User: What surface of Fc receptor-like protein 5, from Percomorphaceae, does the binder cover? The binder is a nanobody, and these are the sequences.

Target: MKATALRIRLLMKVLVVQLAQVQNSYCAQDNGAAFPRVLPNRLQFFEYEFISFNCEFGGSAEWRVMRTLQEITPTNISNWETSAGSGTINPAFSSDSGEYWCEDGDGHRSNALNISVTAGSVILESPVHVTDGDHVTLKCQKKKDSGHPIAEFYKDGLHIKTVYEGNMVISNVSASDEGLYKCYISGAGESPESWLTVRGET

Starting nanobody: EVQLVESGGGVVQPGGSLRLSCAASGFTFSTYNDYWYRQAAGIERELIATIFNNGNTYYVDSVKGRFTISRDNSENTMYLQMNSLRAEDTGLYYCARRTFDSEPKEYWGQGTLVTVSS

The two are predicted to dock like this:
């Protein structure tokens, strides 16, 4: 329960995310573009949102939306409904956080989305991955009210930038920008963590 | 018990200087950010300055160039040096600390009053 145990958990989370990315790349090496379509078009959500997934790929109509939850939860109330090529979470809870992907009847898998649902008041919008040299925008959003709060951005636990309007741009990203990101808004709290993957050129 | 105690407030003339202190006690975590906020009458509390774990600083435009936040980790005390004070700097000044344990947490002081008047 000490700082050492926390560091081990953080390293294990990073390793699990990296292993999932390597495995996902290996399994989905054909064109690499197939993801479940998620609406709203984000990877982090507040509790009680409605989230939908769609697995519309060419060819087979047998794709199903699959998930592996990050935490073990009791199955008291079913809020996860699936049908041909789609799935919905209504309402979303933090226990719905996990990995979401499309799978056909032969076990072929799409790329996976890492979905985070927070009971907190702040989310971080970040892309699943970017290509070396791109511009990347990270958005720090709070649950309530318009306005342009002061947002603090962190990489691997260290502060990197404070912005007035909630957005941070990383220009000309490189492998050194890869890492675990989160943001914080005073009075509202912090976002879940999101791993930013930077891929080399094709 | 963790505690933040502000001191150093008082009455000062426009153009004057004042140094606020925030003494922290009971904290066992080694990584934290420290903040100064102020609250004028009838206005919501506003952030004015931050000093981060890695030593980075941030100031809102209204105090930039006039106020300096600093921290002495060996004395567990942070400071706000306020120069070129103006009437609109009058208010109740709070320090706050955010810690980076497994559950981030925010701690607040009780405030110290600064009055800028001739």
């Amino acid at each position: 329960m000490k700082a050492t145990a926390l560091r081990i958990r953080l390293l294990m989370k990073v390793l699990v995310v990296q292993l999932a990315q390597v495995q996902n790349s290996y399994c989905a090496q054909d064109n690499g573009a197939a993801f479940p379509r998620v609406l709203p078009n984000r990877l982090q959500f507040f509790e009680y949102e409605f989230i939908s997934f769609n697995c519309e790929f060419g060819g087979s109509a047998e794709w199903r939306v699959m998930r592996t939850l990050q935490e073990i939860t009791p199955t008291n109330i079913s809020n996860w409904e699936t049908s041909a090529g789609s799935g919905t979470i209504n309402p979303a809870f933090s226990s719905d956080s996990g990995e979401y992907w499309c799978e056909d009847g032969d076990g072929h898998r799409s790329n996976a989305l890492n979905i985070s649902v927070t009971a907190g008041s702040v989310i971080l919008e970040s892309p699943v991955h970017v290509t070396d040299g791109d511009h990347v925008t990270l958005k720090c959003q709070k649950k309530k009210d318009s306005g342009h709060p002061i947002a603090e951005f962190y990489k691997d636990g260290l502060h990197i930038k404070t912005v007035y309007e909630g957005n941070m741009v990383i220009s000309n990203v490189s492998a050194s920008d890869e890492g675990l990101y989160k943001c914080y808004i005073s009075g509202a709290g912090e976002s879940p963590e999101s791993w930013l993957t930077v891929r080399g050129e094709t | 018990e963790v505690q933040l105690v502000e001191s150093g407030g008082g009455v000062v003339q426009p153009g004057g200087s004042l140094r606020l202190s925030c003494a922290a006690s009971g904290f066992t975590f080694s990584t934290y950010n420290d903040y100064w906020y102020r609250q004028a009458a009838g206005i919501e509390r506003e952030l004015i300055a931050t000093i981060f774990n890695n030593g980075n600083t941030y100031y809102v435009d209204s105090v930039k160039g006039r106020f300096t936040i600093s921290r002495d980790n060996s004395e567990n005390t942070m400071y706000l040096q306020m120069n070129s004070l103006r009437a609109e700097d009058t208010g109740l000044y709070y320090c706050a600390r955010r810690t980076f344990d497994s559950e981030p947490k925010e701690y607040w002081g009780q405030g110290t009053l600064v009055t800028v008047s001739s």

Model: The site lies across beta strands bearing the target's Glu152, Tyr154, Leu158, His159, Ile160, Thr162, Tyr184 and Glu190, with Ile150, Tyr164 and Ser186 in loops. It mixes hydrophobic, polar and acidic side chains. The starting nanobody has no reliable placement, there or elsewhere.

None of these binders has been made or tested, so every structure and binding effect is a prediction. Residues are numbered sequentially along each chain, without an antibody numbering scheme.

User: The starting nanobody is our working design, then. What does D101L do, in its CDR3 loop?

Model: D101L makes predicted binding weaker. It trades a negative charge for a hydrophobic side chain, but neither version settles on the target, so there are no contacts to explain the result. Asp101 stays.

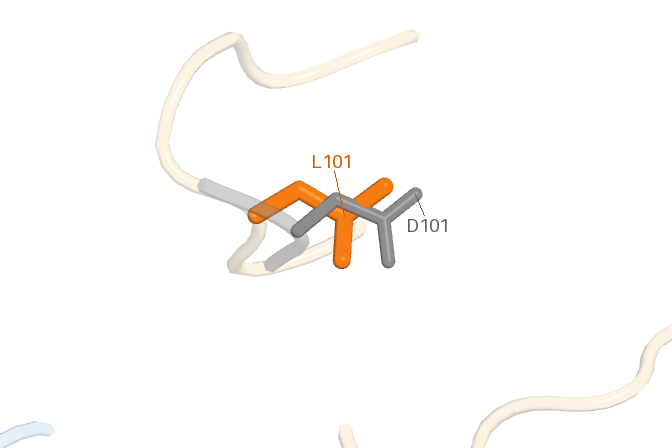
Close-up of D101L, with the old side chain gray and the new one orange; target residues are blue in the close-ups, though none is near enough to appear here. Throughout, dashed lines are the polar contacts of just the one model drawn; a bond that most other predictions lack is treated as absent in the text.

User: What about N56L+R98W+E106K?

Model: That combination is a poorer predicted binder than the working design. It replaces an amide in CDR2 with leucine, while in CDR3 it swaps a positive charge for a large ring and reverses a negative charge. The placement remains uncertain, and no single mutation can be blamed. None is kept.

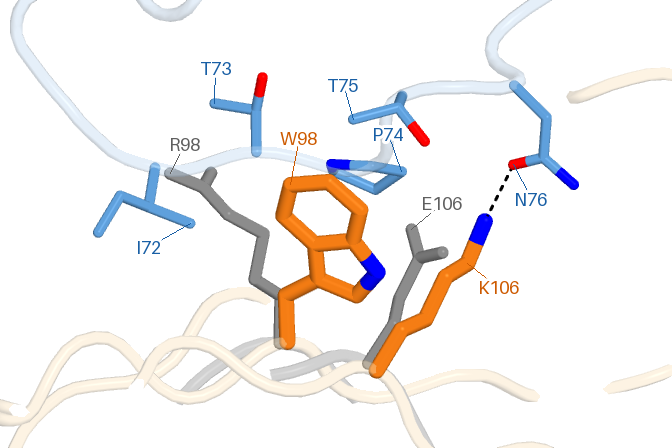
R98W and E106K beside target residues Ile72 to Asn76, with the old binder laid onto the new pose.

User: And R98W+D101I+E106I, all in CDR3?

Model: This step is expected to hurt. Charged side chains give way to hydrophobic ones, yet the nanobody still finds no definite site. Simply making this loop greasier does not seem to be enough, and the working design is unchanged.

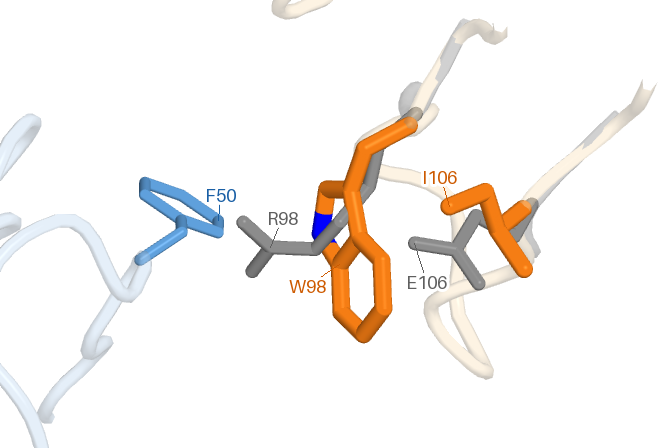
R98W and E106I near the target's Phe50, with the old binder laid onto the new pose.

User: How does Y58S+S102D fare?

Model: With Y58S+S102D, predicted binding is weaker. CDR2 loses an aromatic ring and CDR3 gains a negative charge. Without a dependable pose before or after, neither change can be tied to a contact, and both are dropped.

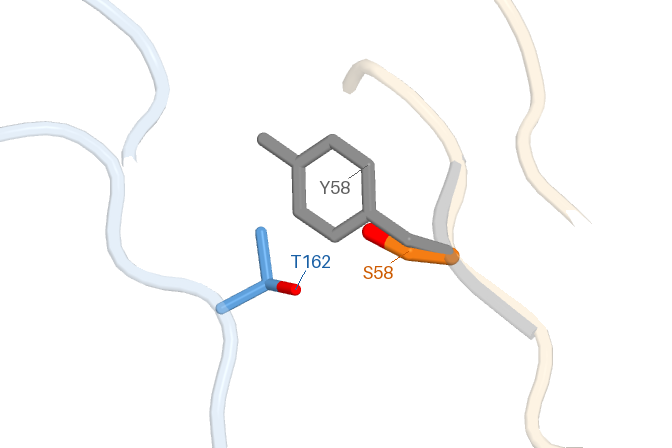
Y58S near the target's Thr162, with the old binder laid onto the new pose.

User: What does Y58S do alone?

Model: Y58S is also expected to be a weaker binder than the start. Cutting the binder's Tyr58 down to serine is therefore unfavorable even without S102D, although the unsettled structures cannot say why. The starting sequence remains the working design.

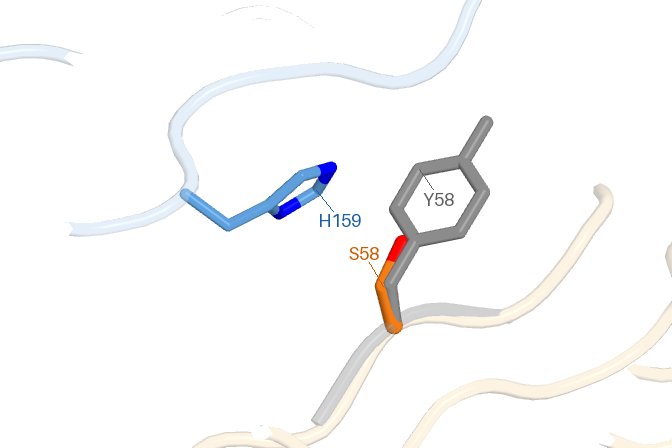
Y58S near the target's His159, with the old binder laid onto the new pose.

User: What happens with F52Y+Y58F, in CDR2?

Model: F52Y+Y58F makes predicted binding much stronger, and it becomes the working design. The nanobody now takes a well-defined position. Its Tyr52 rests against the target's Glu152 and His159 and hydrogen-bonds to Thr162, while its Phe58 lies against the target's Ile150, Thr162 and Tyr164.

Both positions keep their rings, with a hydroxyl added at one and removed at the other. Plausibly, tyrosine suits the polar surroundings of position 52, and phenylalanine suits the more hydrophobic patch at 58. The mutations arrive together, so the credit belongs to the pair.

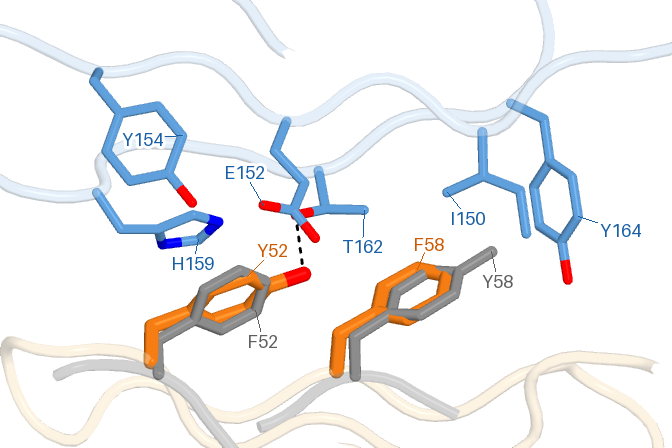
F52Y and Y58F with the target's Ile150, Glu152, Tyr154, His159, Thr162 and Tyr164.

User: What about Y35D, in CDR1?

Model: Y35D gives a better predicted binder and is carried forward. The binder's Tyr35 touches and hydrogen-bonds to the target's Glu152, whereas Asp35 makes no lasting contact.

The neighboring contacts rearrange. The binder's Tyr52 gains a hydrogen bond to Glu152, and its Asn56 gains one to the backbone of the target's His159. Meanwhile, the binder's Asn53 loses its bond to that backbone and its contact with the target's Leu158, and the binder's Asn54 stops leaning on His159.

An acid near Glu152 would ordinarily be unwelcome. One possible reading is that removing the bulky ring lets CDR2 seat itself better, so the gain need not come from aspartate's charge.

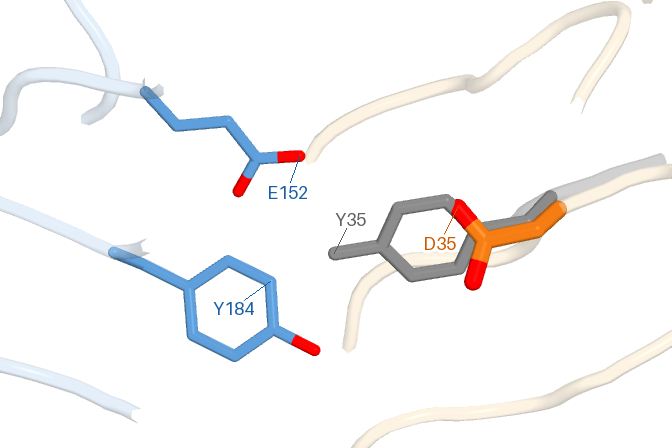
Y35D with the target's Glu152 and Tyr184.

User: How does Y52R+N56Y+F58M compare?

Model: It is expected to be a much weaker binder, and the defined pose disappears. In the working design, Tyr52 hydrogen-bonds to the target's Glu152 and Thr162, Asn56 bonds to the side chain and backbone of the target's His159, and Phe58 covers the patch around the target's Ile150.

Arginine might seem a natural partner for Glu152, but this step replaces rigid rings with flexible chains and a small amide with a bulky ring. That probably disturbs too much of the CDR2 fit at once. The mutations are discarded.

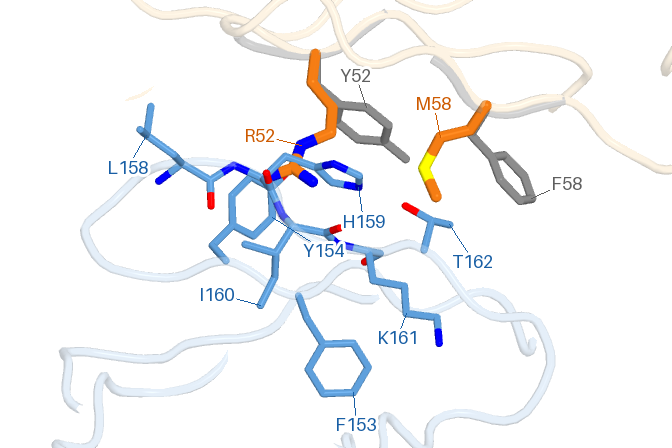
F58M and Y52R laid onto the earlier design's pose, near target residues including Tyr154, His159 and Thr162.

User: And N53S+F100M+P104M?

Model: This step is expected to help, and all its mutations join the working design. In CDR2, Asn53 gives up a hydrogen bond to the backbone of the target's Gly157, and Ser53 only grazes the target's Leu158. In CDR3, Met100 lies against the target's Tyr154, as Phe100 does before the change. Pro104 hardly reaches the target's Glu190, but Met104 presses against both Glu190 and Tyr184. The binder's Tyr52 also gains contact with Tyr154.

Methionine's longer, flexible side chain may fill space that proline cannot, though this step does not isolate its contribution.

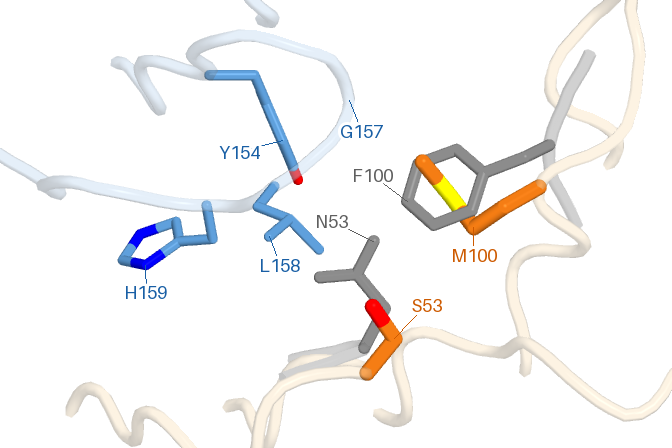
N53S and F100M with the target's Tyr154, Gly157, Leu158 and His159.

User: What does N56Y do by itself?

Model: Predicted binding is weaker with N56Y. The new CDR2 ring still touches the target's His159, but the hydrogen bonds that Asn56 makes to that residue's side chain and backbone are gone. Elsewhere, the binder's Tyr52 loses contact with the target's Tyr154, and the backbone of the binder's Met104 gains a bond to the target's Glu190.

This suggests that position 56 is valuable for the hydrogen bonds a compact amide can make, and that extra bulk is no substitute. Asn56 stays.

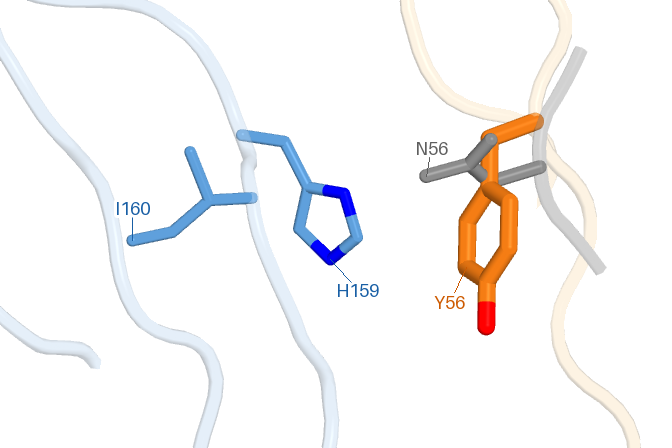
N56Y with the target's His159 and Ile160.

User: What about Y52V+R98Y?

Model: Y52V+R98Y is a far poorer predicted binder, with no trustworthy placement. Both original residues engage the target's Glu152: Tyr52 from CDR2 by a hydrogen bond, and Arg98 from CDR3 by a salt bridge. Arg98 also lies against the target's Tyr184.

Valine lacks tyrosine's reach and hydroxyl, and tyrosine lacks arginine's charge. Losing the hold on Glu152 is a likely explanation, but the cost cannot be divided between the mutations. Neither is kept.

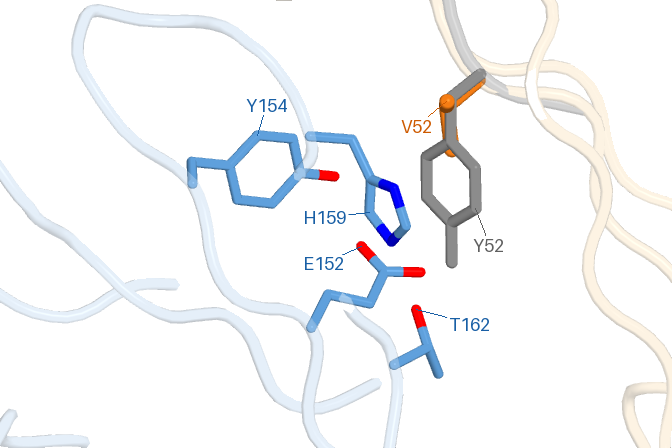
Y52V laid onto the earlier design's pose, with the target's Glu152, Tyr154, His159 and Thr162.

User: How does N33I+N54Y+F58S turn out?

Model: Predicted binding is much weaker, and the nanobody again loses its defined position. In the working design, Asn33 in CDR1 hydrogen-bonds to the target's Tyr154, and Asn54 in CDR2 bonds to the backbone of the target's His159. Isoleucine's side chain cannot make such a bond, and tyrosine carries its polar group much farther out. Serine is also probably too small to replace Phe58 against the target's Ile150, Thr162 and Tyr164. Any of these could contribute, and the working design stands.

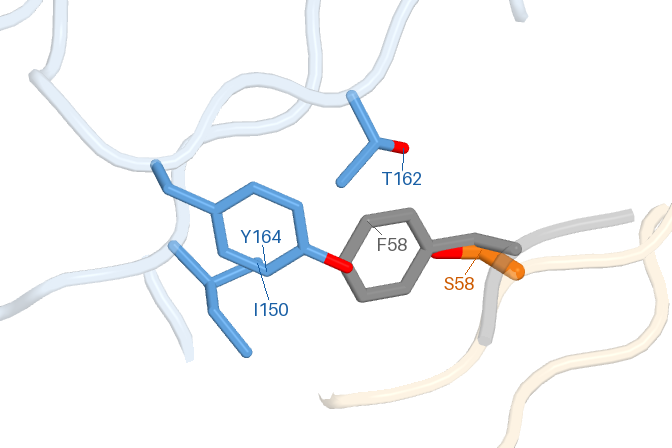
F58S with the target's Ile150, Thr162 and Tyr164.

User: And N56L+F58L+M104Y?

Model: This combination is expected to hurt considerably, so it is set aside. The binder's Leu58 and Tyr104 touch the same target residues as Phe58 and Met104, but Leu56 loses the hold on the target's His159 and finds no stable partner.

The pose also shifts. The binder's framework residue Leu47 meets the target's Ser186, while its Tyr52 leaves the target's Tyr154. Hydrogen bonds vanish between the binder's Asn54 and the His159 backbone, and between the binder's Asp61 backbone and the target's Tyr164. The lost bonds around His159 would fit the N56Y result, but the other mutations may matter too, since touching the same residues does not guarantee an equally good fit.

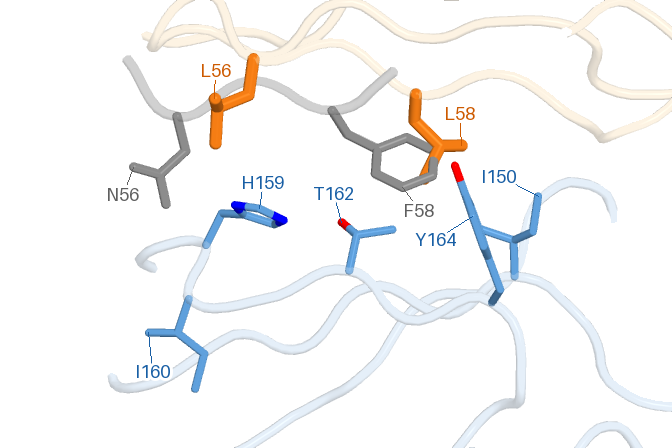
F58L and N56L with the target's Ile150, His159, Ile160, Thr162 and Tyr164.

User: What does T50Y+R98H+M104I do?

Model: It gives a much poorer predicted binder that cannot be placed reliably. Thr50 in CDR2 only brushes the target's Glu152, so a tyrosine there may crowd the interface. Histidine is shorter than Arg98 and mostly uncharged at neutral pH, making the salt bridge to Glu152 unlikely to survive. Branched isoleucine may also fall short of Met104's reach toward the target's Tyr184 and Glu190. These possibilities cannot be separated, and nothing is carried forward.

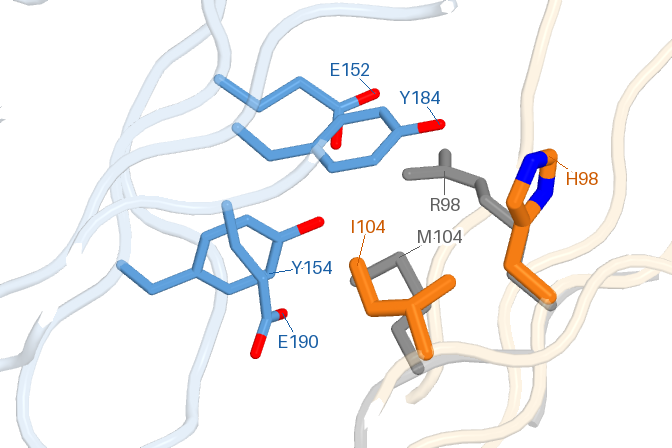
M104I and R98H laid onto the earlier design's pose, with the target's Glu152, Tyr154, Tyr184 and Glu190.

User: What about Y52Q?

Model: Y52Q makes predicted binding much weaker, and this mutation alone is enough to unsettle the pose. The binder's Tyr52 fits against the target's Glu152, Tyr154 and His159 while hydrogen-bonding to Glu152 and Thr162. Glutamine can form hydrogen bonds too, so the result suggests that the ring's flat surface, reach and rigidity matter here. Tyr52 stays.

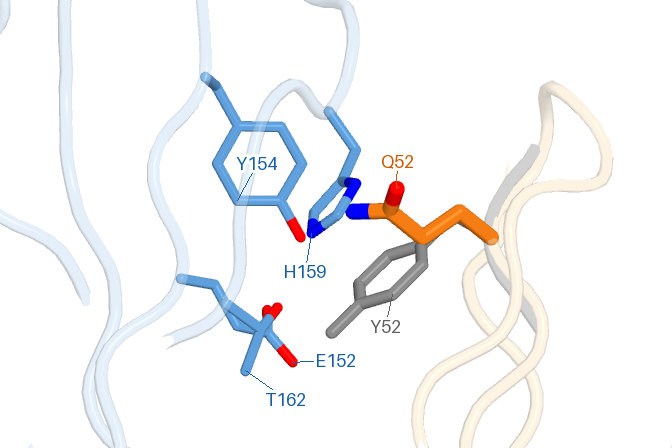
Y52Q laid onto the earlier design's pose, with the target's Glu152, Tyr154, His159 and Thr162.

User: Which design is best overall?

Model: It is the working design carrying Y35D+F52Y+N53S+Y58F+F100M+P104M. Its predicted binding is far stronger than the starting nanobody's, and its interface is modelled with confidence.

Final nanobody: EVQLVESGGGVVQPGGSLRLSCAASGFTFSTYNDDWYRQAAGIERELIATIYSNGNTFYVDSVKGRFTISRDNSENTMYLQMNSLRAEDTGLYYCARRTMDSEMKEYWGQGTLVTVSS

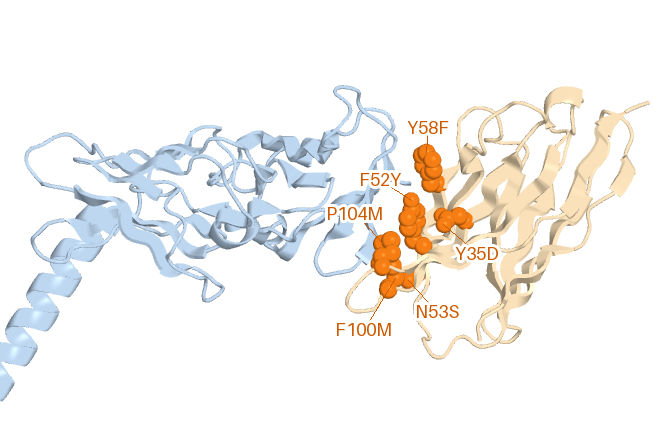
The whole final complex, with the target pale blue, the binder pale orange and the side chains that differ from the start as orange spheres.

User: What does this target want from a binder?

Model: The predictions favor a CDR2 that combines aromatic rings with small hydrogen-bonding side chains. The clearest cases are tyrosine at binder position 52, spanning the target's Glu152, Tyr154, His159 and Thr162, and asparagine at 56, bonded to His159. Replacing either alone is expected to hurt in the variants tried.

They also favor phenylalanine at 58 against the target's Ile150, Thr162 and Tyr164, arginine at 98 paired with Glu152, and methionines at 100 and 104 against Tyr154 and Tyr184 respectively, though that evidence comes from combined mutations. The binder's Asn33, Tyr37, Asn54 and Asp61 add hydrogen bonds around these contacts. At position 35, aspartate is preferred to tyrosine despite the like charge nearby.

The changes to avoid, on these predictions, are removing the rings at 52 or 58, putting a bulky or hydrophobic residue at 56, and giving up the positive charge at 98.